The target is a DUF1292 domain-containing protein from Chitinophaga.

Target sequence, possibly a single domain: MQRKTIYINYNGENTQVDVEDTGTERSFLVYIAGDEGHLNISVKTDSEGNENWYEGEQATPRAKEIGELIELATM

Starting antibody Fv, with heavy (H:) and light (L:) chains each numbered sequentially: VH: EVQLVQSGAEVKEPGSSVKVSCKASGGTFSDLAISWVRQAPGQGLEWMGVILISKDITNYAQKFQGRVTITADESTTTVYMELSSLRSDDTALYYCARVLRIEDDGGIAYFVFDPWGQGTLVTVSS VL: AIRMTQSPSSLSASVGDRVTITCRASQSVISYLNWYQQKPGKAPKVLIYGASSLHSGVPSRFSGSGSGTDFTLTISRLQPEDFATYYCQQVLTVETSFGGGTKVEIK

Folding the sequences together gives this model.
């Protein structure tokens, strides 16, 4: 899987995002400033056509915020 | 071929708000991303914010956060920028511009502003 | 936001001169850098994207180079229509930013 790197401004910090497009689910490795690891962010479309952003398996406000920045960076 | 036509010049009092329109034609309106950029007299270019119309997602420069709102109206194919709590140093030429995505052979995406509207002069009286 | 510093702020040159304009970013923008030309009373027009790629319809006398933090726009043989102000723009981040501009004037 070839990774594509983009950058977002999150909490005032330039934040690296590695993009994985598997065809059925969009997933992202987000490297929060000061953290050694990464967040696993993904977007899933429900049966009604709504997109929901997940941090791991949980839909969170942070995942939604990061997801909107990702949409802007990847438009 | 996308074209952007902006509303006419405005003279505003300090403390008021201004709402500038940017009507898009050509192409599919919902596919557009529109940025707003201002230029004070004799000064450089200053990015204010962007809207991704299809998802109604906005992002604003930190300097303008809380004072600027960018919206889109599908029925009129028009994007609006509203700047509140105006002061004299908000006097500027305000541009809308389409964010154009250019992809190279390696799949790397680049973004340019093309085309631009003609600009809207907003003068905030002293 | 990433700060972009252009130099010089202005220069005087003659038709036929080689003109070099520089742009420095406060942190690496990789190659996500554009160059624009703006003439008085007109909107900016994109010249270069991706640090070095010519946008459609731009004359080959314009060239861009650099990566990371230091970038250069070169006009190899200045023409009368090239007297304008030039801006760099980083597009690494969604909150994009422009340099302060370089005005190229007739000597």
């Amino acid at each position: 899987m070839q990774r594509k790197t983009i950058y977002i401004n999150y909490n005032g910090e330039n934040t690296q995002v590695d993009v994985e497009d598997t065809g059925t689910e969009r997933s992202f490795l987000v490297y929060i400033a000061g953290d050694e690891g990464h967040l696993n962010i993904s977007v899933k479309t429900d049966s009604e056509g709504n997109e929901n952003w997940y941090e791991g398996e949980q839909a969170t406000p942070r995942a939604k915020e990061i997801g909107e920045l990702i949409e802007l960076a990847t438009m | 071929e996308v074209q952007l036509v902006q509303s006419g010049a405005e003279v505003k009092e300090p403390g008021s708000s201004v709402k500038v329109s940017c009507k898009a034609s050509g192409g599919t309106f919902s596919d557009l991303a529109i940025s707003w950029v201002r230029q004070a007299p004799g000064q450089g270019l200053e990015w204010m914010g962007v809207i991704l119309i299809s998802k109604d997602i906005t992002n604003y420069a930190q300097k303008f956060q809380g004072r600027v709102t960018i919206t889109a109206d599908e029925s009129t194919t028009t994007v609006y920028m509203e700047l509140s709590s105006l002061r004299s140093d908000d006097t500027a030429l305000y541009y809308c511009a389409r964010v154009l995505r250019i992809e190279d052979d390696g799949g790397i995406a680049y973004f340019v502003f093309d085309p631009w509207g003609q600009g809207t002069l907003v003068t905030v009286s002293s | 936001a990433i700060r972009m510093t252009q130099s010089p702020s202005s220069l005087s040159a003659s038709v036929g001169d080689r003109v070099t304009i520089t742009c420095r970013a406060s942190q690496s923008v990789i190659s996500y850098l554009n160059w624009y030309q703006q003439k008085p009373g007109k909107a900016p027009k994109v010249l270069i994207y991706g640090a070095s790629s010519l946008h459609s319809g731009v004359p080959s006398r314009f060239s861009g180079s650099g990566s990371g933090t230091d970038f250069t726009l070169t006009i190899s043989r200045l023409q009368p229509e090239d007297f304008a102000t030039y801006y760099c723009q980083q597009v690494l981040t969604v909150e994009t930013s422009f340099g302060g501009g370089t005005k190229v004037e007739i000597k």

None of these binders has been made or tested, so all structures and outcomes are predictions.

In the modelling, H:leucine 52 to valine appears to compromise binding. The leucine, in CDR-H2, rests against target Glu71 and Met75, whereas the valine candidate cannot be placed with confidence. Valine is shorter and branches nearer the backbone, so it may not reach that surface. The starting design remains the parent.

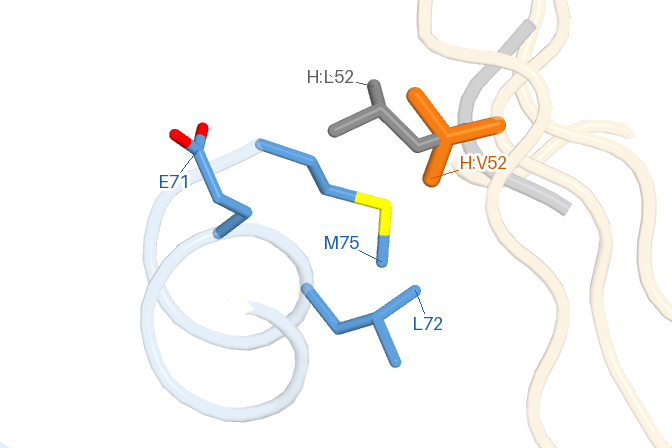
H:leucine 52 to valine near target Glu71, Leu72 and Met75, with the old side chain gray, the new one orange and target residues blue. Here and below, any dashes link polar atoms that lie close in one sampled model; the text counts only contacts that most of the models share.

The prediction for H:isoleucine 57 to phenylalanine with L:valine 94 to leucine is severely impaired binding. In the parent, both residues lie against a target helix, H:Ile57 on Glu68, Glu71 and Leu72, and L:Val94 on Leu72 and Ala73. The candidate has no reliable pose. Larger side chains may crowd the helix, though neither mutation can be blamed individually, and both are dropped.

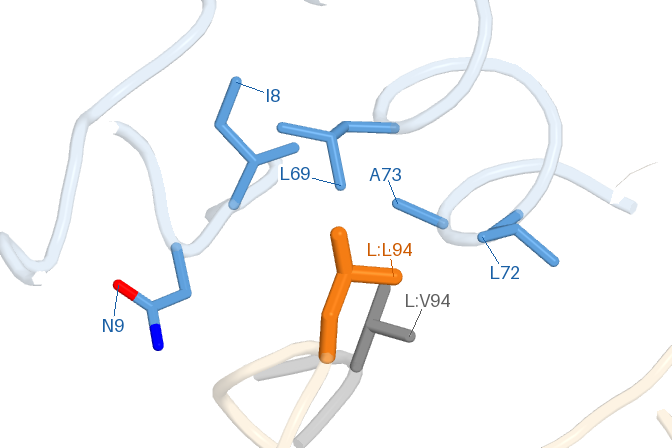
L:valine 94 to leucine, overlaid on the parent's pose, with target Ile8, Asn9, Leu69, Leu72 and Ala73.

With H:glycine 106 to aspartate in place, the antibody is predicted to bind better. Neither residue at this CDR-H3 position keeps a steady contact with the target, so contacts do not explain the gain. Replacing glycine could restrict the loop's flexibility, but that is a guess. This candidate becomes the parent.

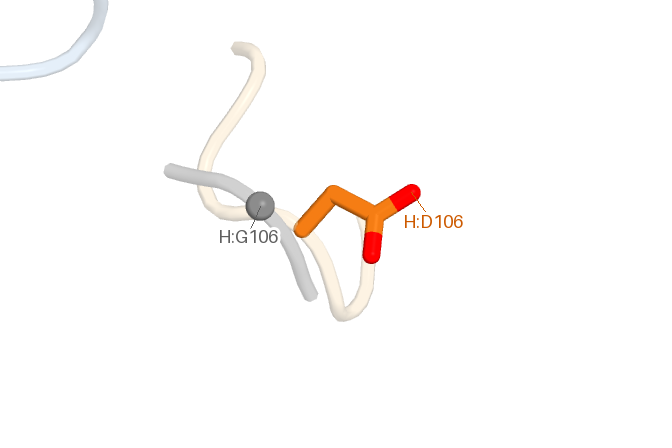
H:glycine 106 to aspartate, with no target residue close enough to draw.

Mutating H:leucine 52 to serine greatly weakens modelled binding. Leucine's packing against target Glu71 and Met75 gives way to a graze of Leu72 and Met75. H:Lys55 also loses its salt bridge to target Glu51, and H:Arg101 its hydrogen bond to the Met75 backbone. A small polar residue probably leaves this patch underfilled, so leucine stays.

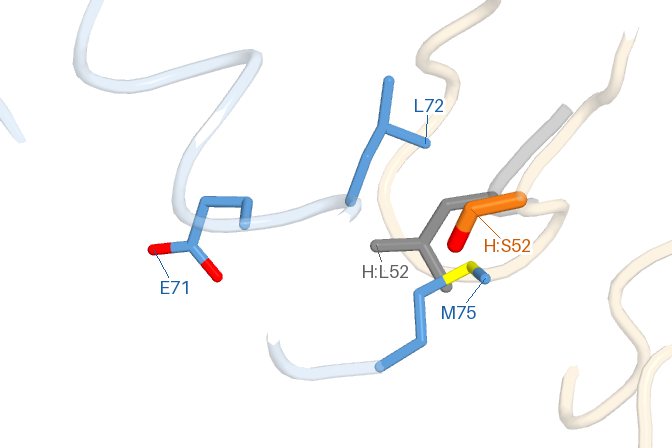
H:leucine 52 to serine beside target Glu71, Leu72 and Met75.

H:glutamate 103 to leucine is expected to leave affinity about the same. This CDR-H3 position has no lasting target contact before or after, which may be why it tolerates exchanging a charge for a hydrophobic group. The mutation is not carried forward.

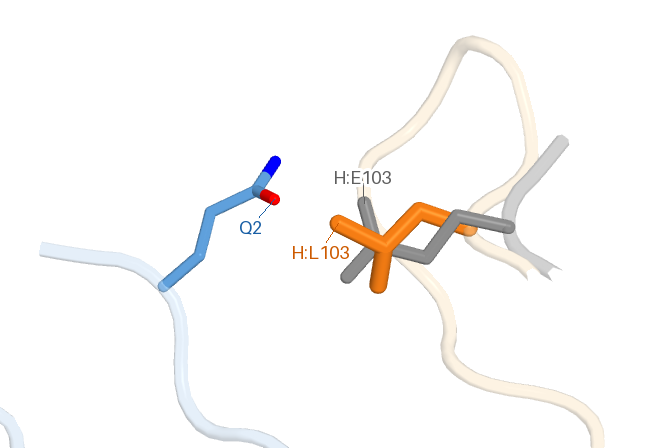
H:glutamate 103 to leucine, shown with target Gln2.

In the H:leucine 52 to tyrosine candidate, predicted recognition of the target is much poorer. No dependable pose emerges to show what replaces the contacts with target Glu71 and Met75. Since smaller residues also fare worse, the site seems to need leucine's shape, and a rigid aromatic ring may be too bulky. The parent is unchanged.

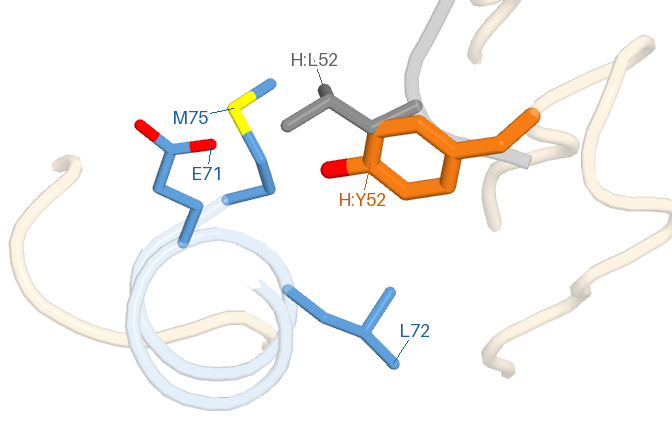
H:leucine 52 to tyrosine beside target Glu71, Leu72 and Met75.

By the calculation, L:glutamate 95 to glutamine appears to boost binding. The CDR-L3 glutamate hydrogen-bonds to Asn9 on a target strand, while neutral glutamine simply packs against it, and L:Val94 loses its contact with target Ala73. These changes do not obviously explain the gain, though a long charged side chain may be costly to desolvate here. This is the new parent.

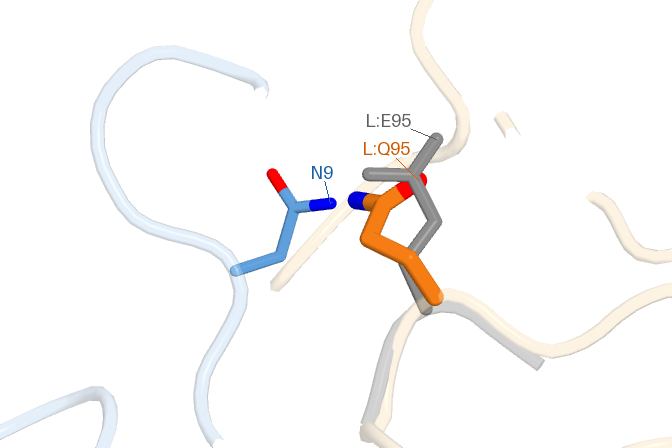
L:glutamate 95 to glutamine next to target Asn9.

For L:leucine 92 to methionine with L:valine 94 to phenylalanine, the model gives sharply impaired binding. The parent's CDR-L3 sets L:Leu92 against target Tyr7 and Asn14, and L:Val94 against target Leu72. The candidate finds no convincing placement and is discarded. Extra bulk at L:94 is again a suspect, but again a second mutation clouds the cause.

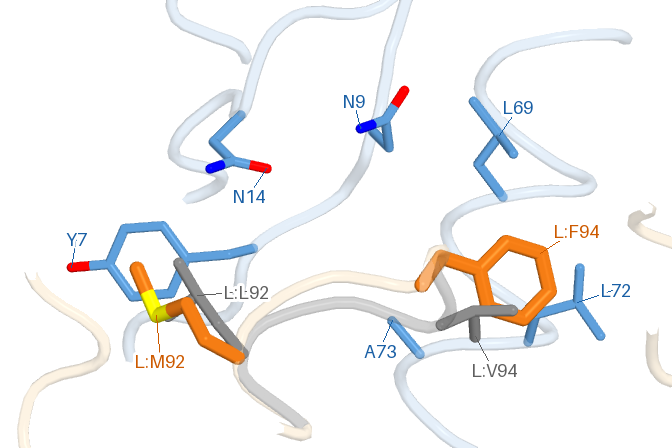
L:leucine 92 to methionine and L:valine 94 to phenylalanine, overlaid on the parent's pose, with target Tyr7, Asn9, Asn14, Leu69, Leu72 and Ala73.

With H:lysine 55 to arginine, the antibody is predicted to bind far worse. Both side chains form salt bridges from CDR-H2 to target Glu51 and Glu71, and H:Arg101 even ceases to sit near the like charge of target Lys4. The contacts therefore do not account for the drop. Arginine's broad guanidinium group may fit the acidic pair less well, and lysine is retained.

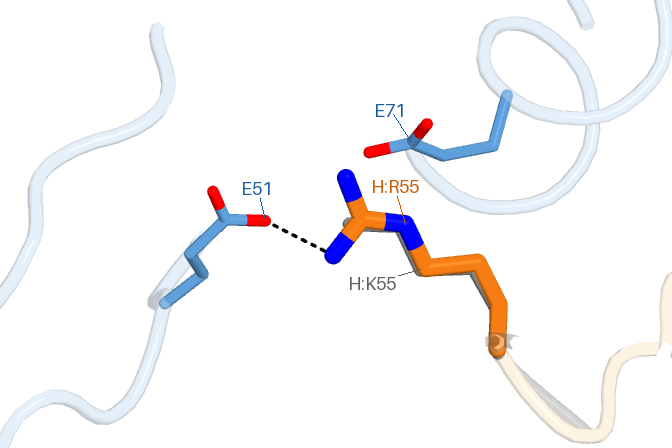
H:lysine 55 to arginine with target Glu51 and Glu71.

Combining H:isoleucine 53 to valine with L:glutamine 95 to aspartate strengthens predicted binding. H:53, in CDR-H2, has no steady target contact either way. L:Asp95 keeps the packing against target Asn9 and adds a hydrogen bond, while H:Arg101 loses its bond to the target's Met75 backbone. A shorter acid may meet the asparagine amide more comfortably than glutamate does, but neither mutation is tested alone. Both pass into the new parent.

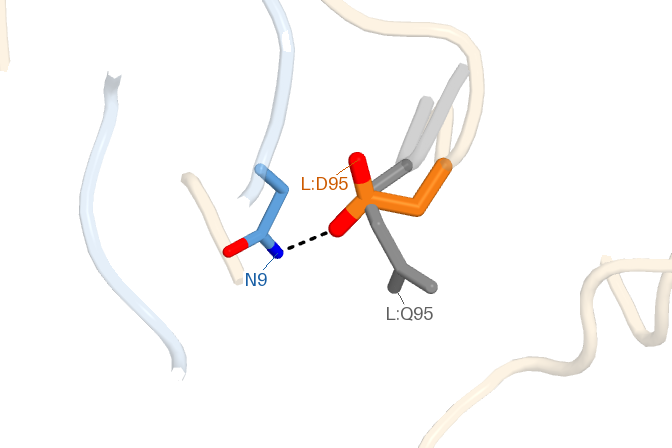
L:glutamine 95 to aspartate next to target Asn9.

H:leucine 52 to arginine with L:isoleucine 30 to proline is expected to lower affinity substantially. Arginine still lies against target Met75, and replaces the packing on Glu71 with a salt bridge and a hydrogen bond to its backbone. In CDR-L1, proline gives up isoleucine's contact with target Tyr7, although L:Leu92 picks up target Asn14. Burying a charge, uncovering Tyr7 or distorting the loop could each outweigh the new bonds. Neither mutation is kept.

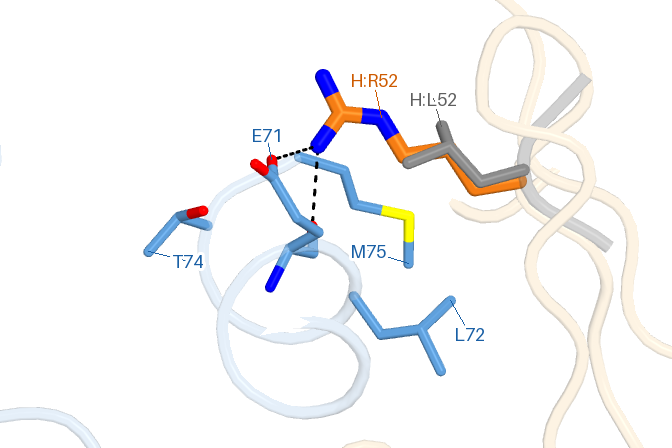
H:leucine 52 to arginine among target Glu71, Leu72, Thr74 and Met75.

In the L:serine 31 to asparagine candidate, modelled recognition is essentially unchanged. Neither polar residue engages the target consistently from this CDR-L1 position. H:Arg101 regains its hydrogen bond to the target's Met75 backbone without evident benefit, and the parent stays.

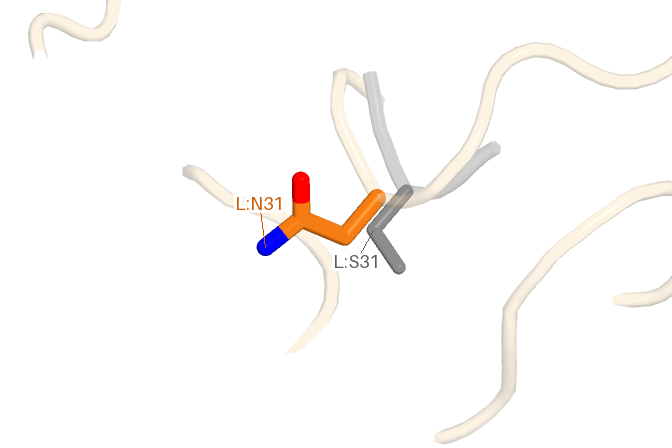
L:serine 31 to asparagine, with no target residue near enough to show.

In the modelling, L:valine 91 to threonine appears neutral. These similarly shaped residues both lack a stable target contact, which probably makes this CDR-L3 swap easy to accommodate. Elsewhere, H:Arg101 recovers its bond to the target's Met75 backbone while H:Phe111 loses contact with target Ala73. Valine is retained.

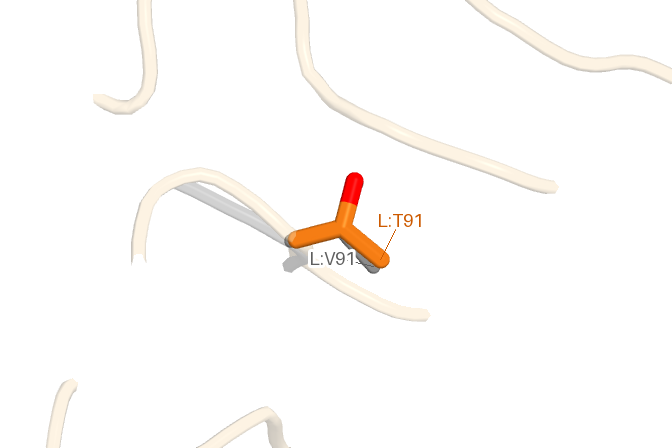
L:valine 91 to threonine, with no target residue within drawing range.

The computed result for L:tyrosine 32 to phenylalanine is heavily impaired binding. The CDR-L1 tyrosine only brushes target Thr5 and Tyr7, and phenylalanine holds no steady contact. L:Thr93 also loses its packing against target Tyr7 and Ile8, though the H:Arg101 bond to target Met75 returns. The hydroxyl may help hold neighbouring CDR-L3 against the strand. The parent keeps tyrosine.

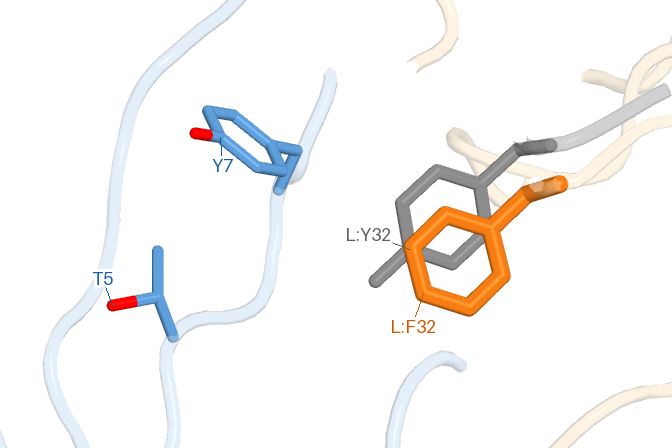
L:tyrosine 32 to phenylalanine near target Thr5 and Tyr7.

With H:leucine 52 to glycine in place, the antibody is expected to bind much worse. Packing on target Glu71 and Met75 dwindles to slight contact with Leu72 and Met75. H:Val50 now meets target Leu72, but H:Val99 and H:Phe111 both lose Met75, suggesting that leucine helps seat the methionine among its other partners. The candidate is set aside.

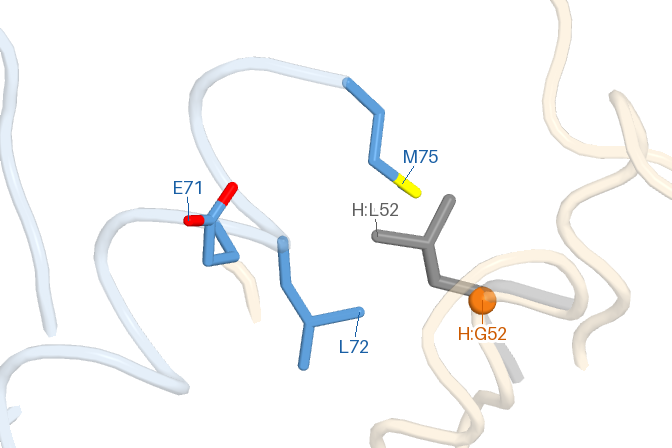
H:leucine 52 to glycine beside target Glu71, Leu72 and Met75.

Changing L:leucine 92 to alanine markedly weakens computed binding. Leucine packs against target Tyr7, whereas alanine makes a main-chain hydrogen bond with that residue's backbone. L:Gln27 gains packing on target Asn14, and L:Thr93 loses target Ile8. The new contacts apparently cannot replace hydrophobic cover for the aromatic ring, and the parent stands.

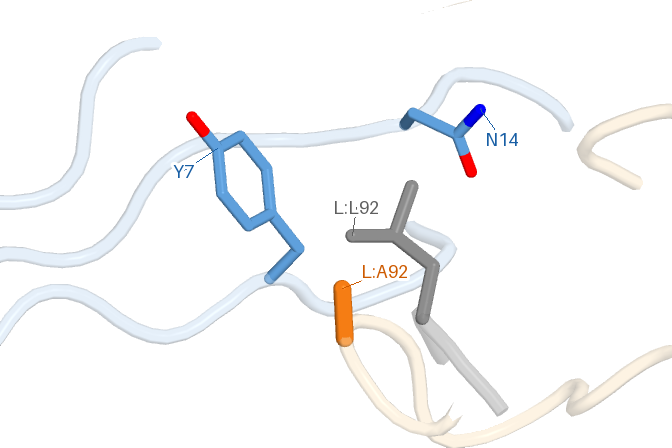
L:leucine 92 to alanine with target Tyr7 and Asn14.

H:lysine 55 to tyrosine with H:phenylalanine 111 to tyrosine is expected to reduce affinity greatly. In the parent, the lysine bridges target Glu51 and Glu71 despite nearby Arg26, and the CDR-H3 phenylalanine lies on target Ala73 and Met75. The candidate yields no trustworthy pose. Losing the positive charge or adding a hydroxyl to a hydrophobic contact could be responsible, and neither mutation is adopted.

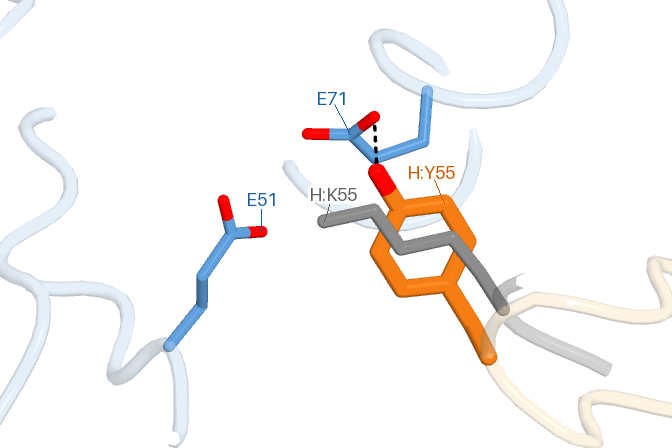
H:lysine 55 to tyrosine with target Glu51 and Glu71.

The best design overall carries H:isoleucine 53 to valine, H:glycine 106 to aspartate and L:glutamate 95 to aspartate, the last reached by way of glutamine. It is predicted to bind far better than the start, with a confidently modelled interface.

Final sequence: VH: EVQLVQSGAEVKEPGSSVKVSCKASGGTFSDLAISWVRQAPGQGLEWMGVILVSKDITNYAQKFQGRVTITADESTTTVYMELSSLRSDDTALYYCARVLRIEDDDGIAYFVFDPWGQGTLVTVSS VL: AIRMTQSPSSLSASVGDRVTITCRASQSVISYLNWYQQKPGKAPKVLIYGASSLHSGVPSRFSGSGSGTDFTLTISRLQPEDFATYYCQQVLTVDTSFGGGTKVEIK

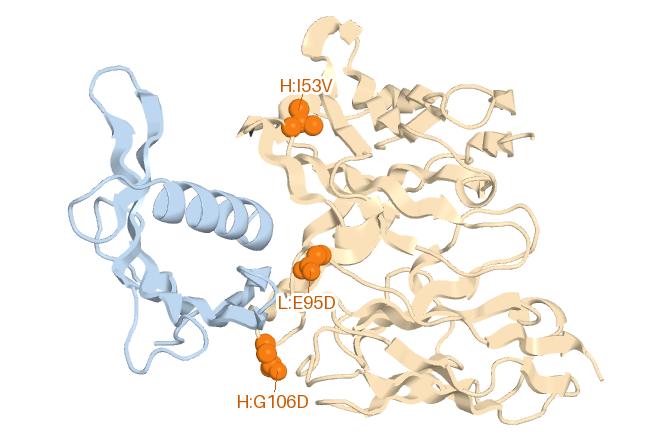
The final complex, with the target pale blue, the binder pale orange and side chains that differ from the start as orange spheres.

For this target, the predictions favor closely fitted hydrophobic packing on its Glu68 to Met75 stretch. H:Ala33, H:Leu52, H:Val99 and H:Phe111 gather around target Met75, while H:Ile57, H:Asn59 and L:Val94 cover target Leu72. Leucine is preferred at H:52, and lysine at H:55 to pair with target Glu51 and Glu71.

Along the target strand, they favor the aliphatic L:Ile30 and L:Leu92 against Tyr7, L:Thr93 across Tyr7 to Asn9, and tyrosine at L:32. Target Asn9 is best served by a polar residue at L:95, with glutamine ahead of glutamate, and aspartate better still when accompanied by H:Val53. Aspartate is also favored over glycine at H:106, despite making no steady contact.

The predictions argue against shrinking H:Leu52 or L:Leu92, putting tyrosine at H:52 and, less certainly, enlarging H:Ile57 or L:Val94. They also disfavor two swaps that look conservative, arginine at H:55 and phenylalanine at L:32.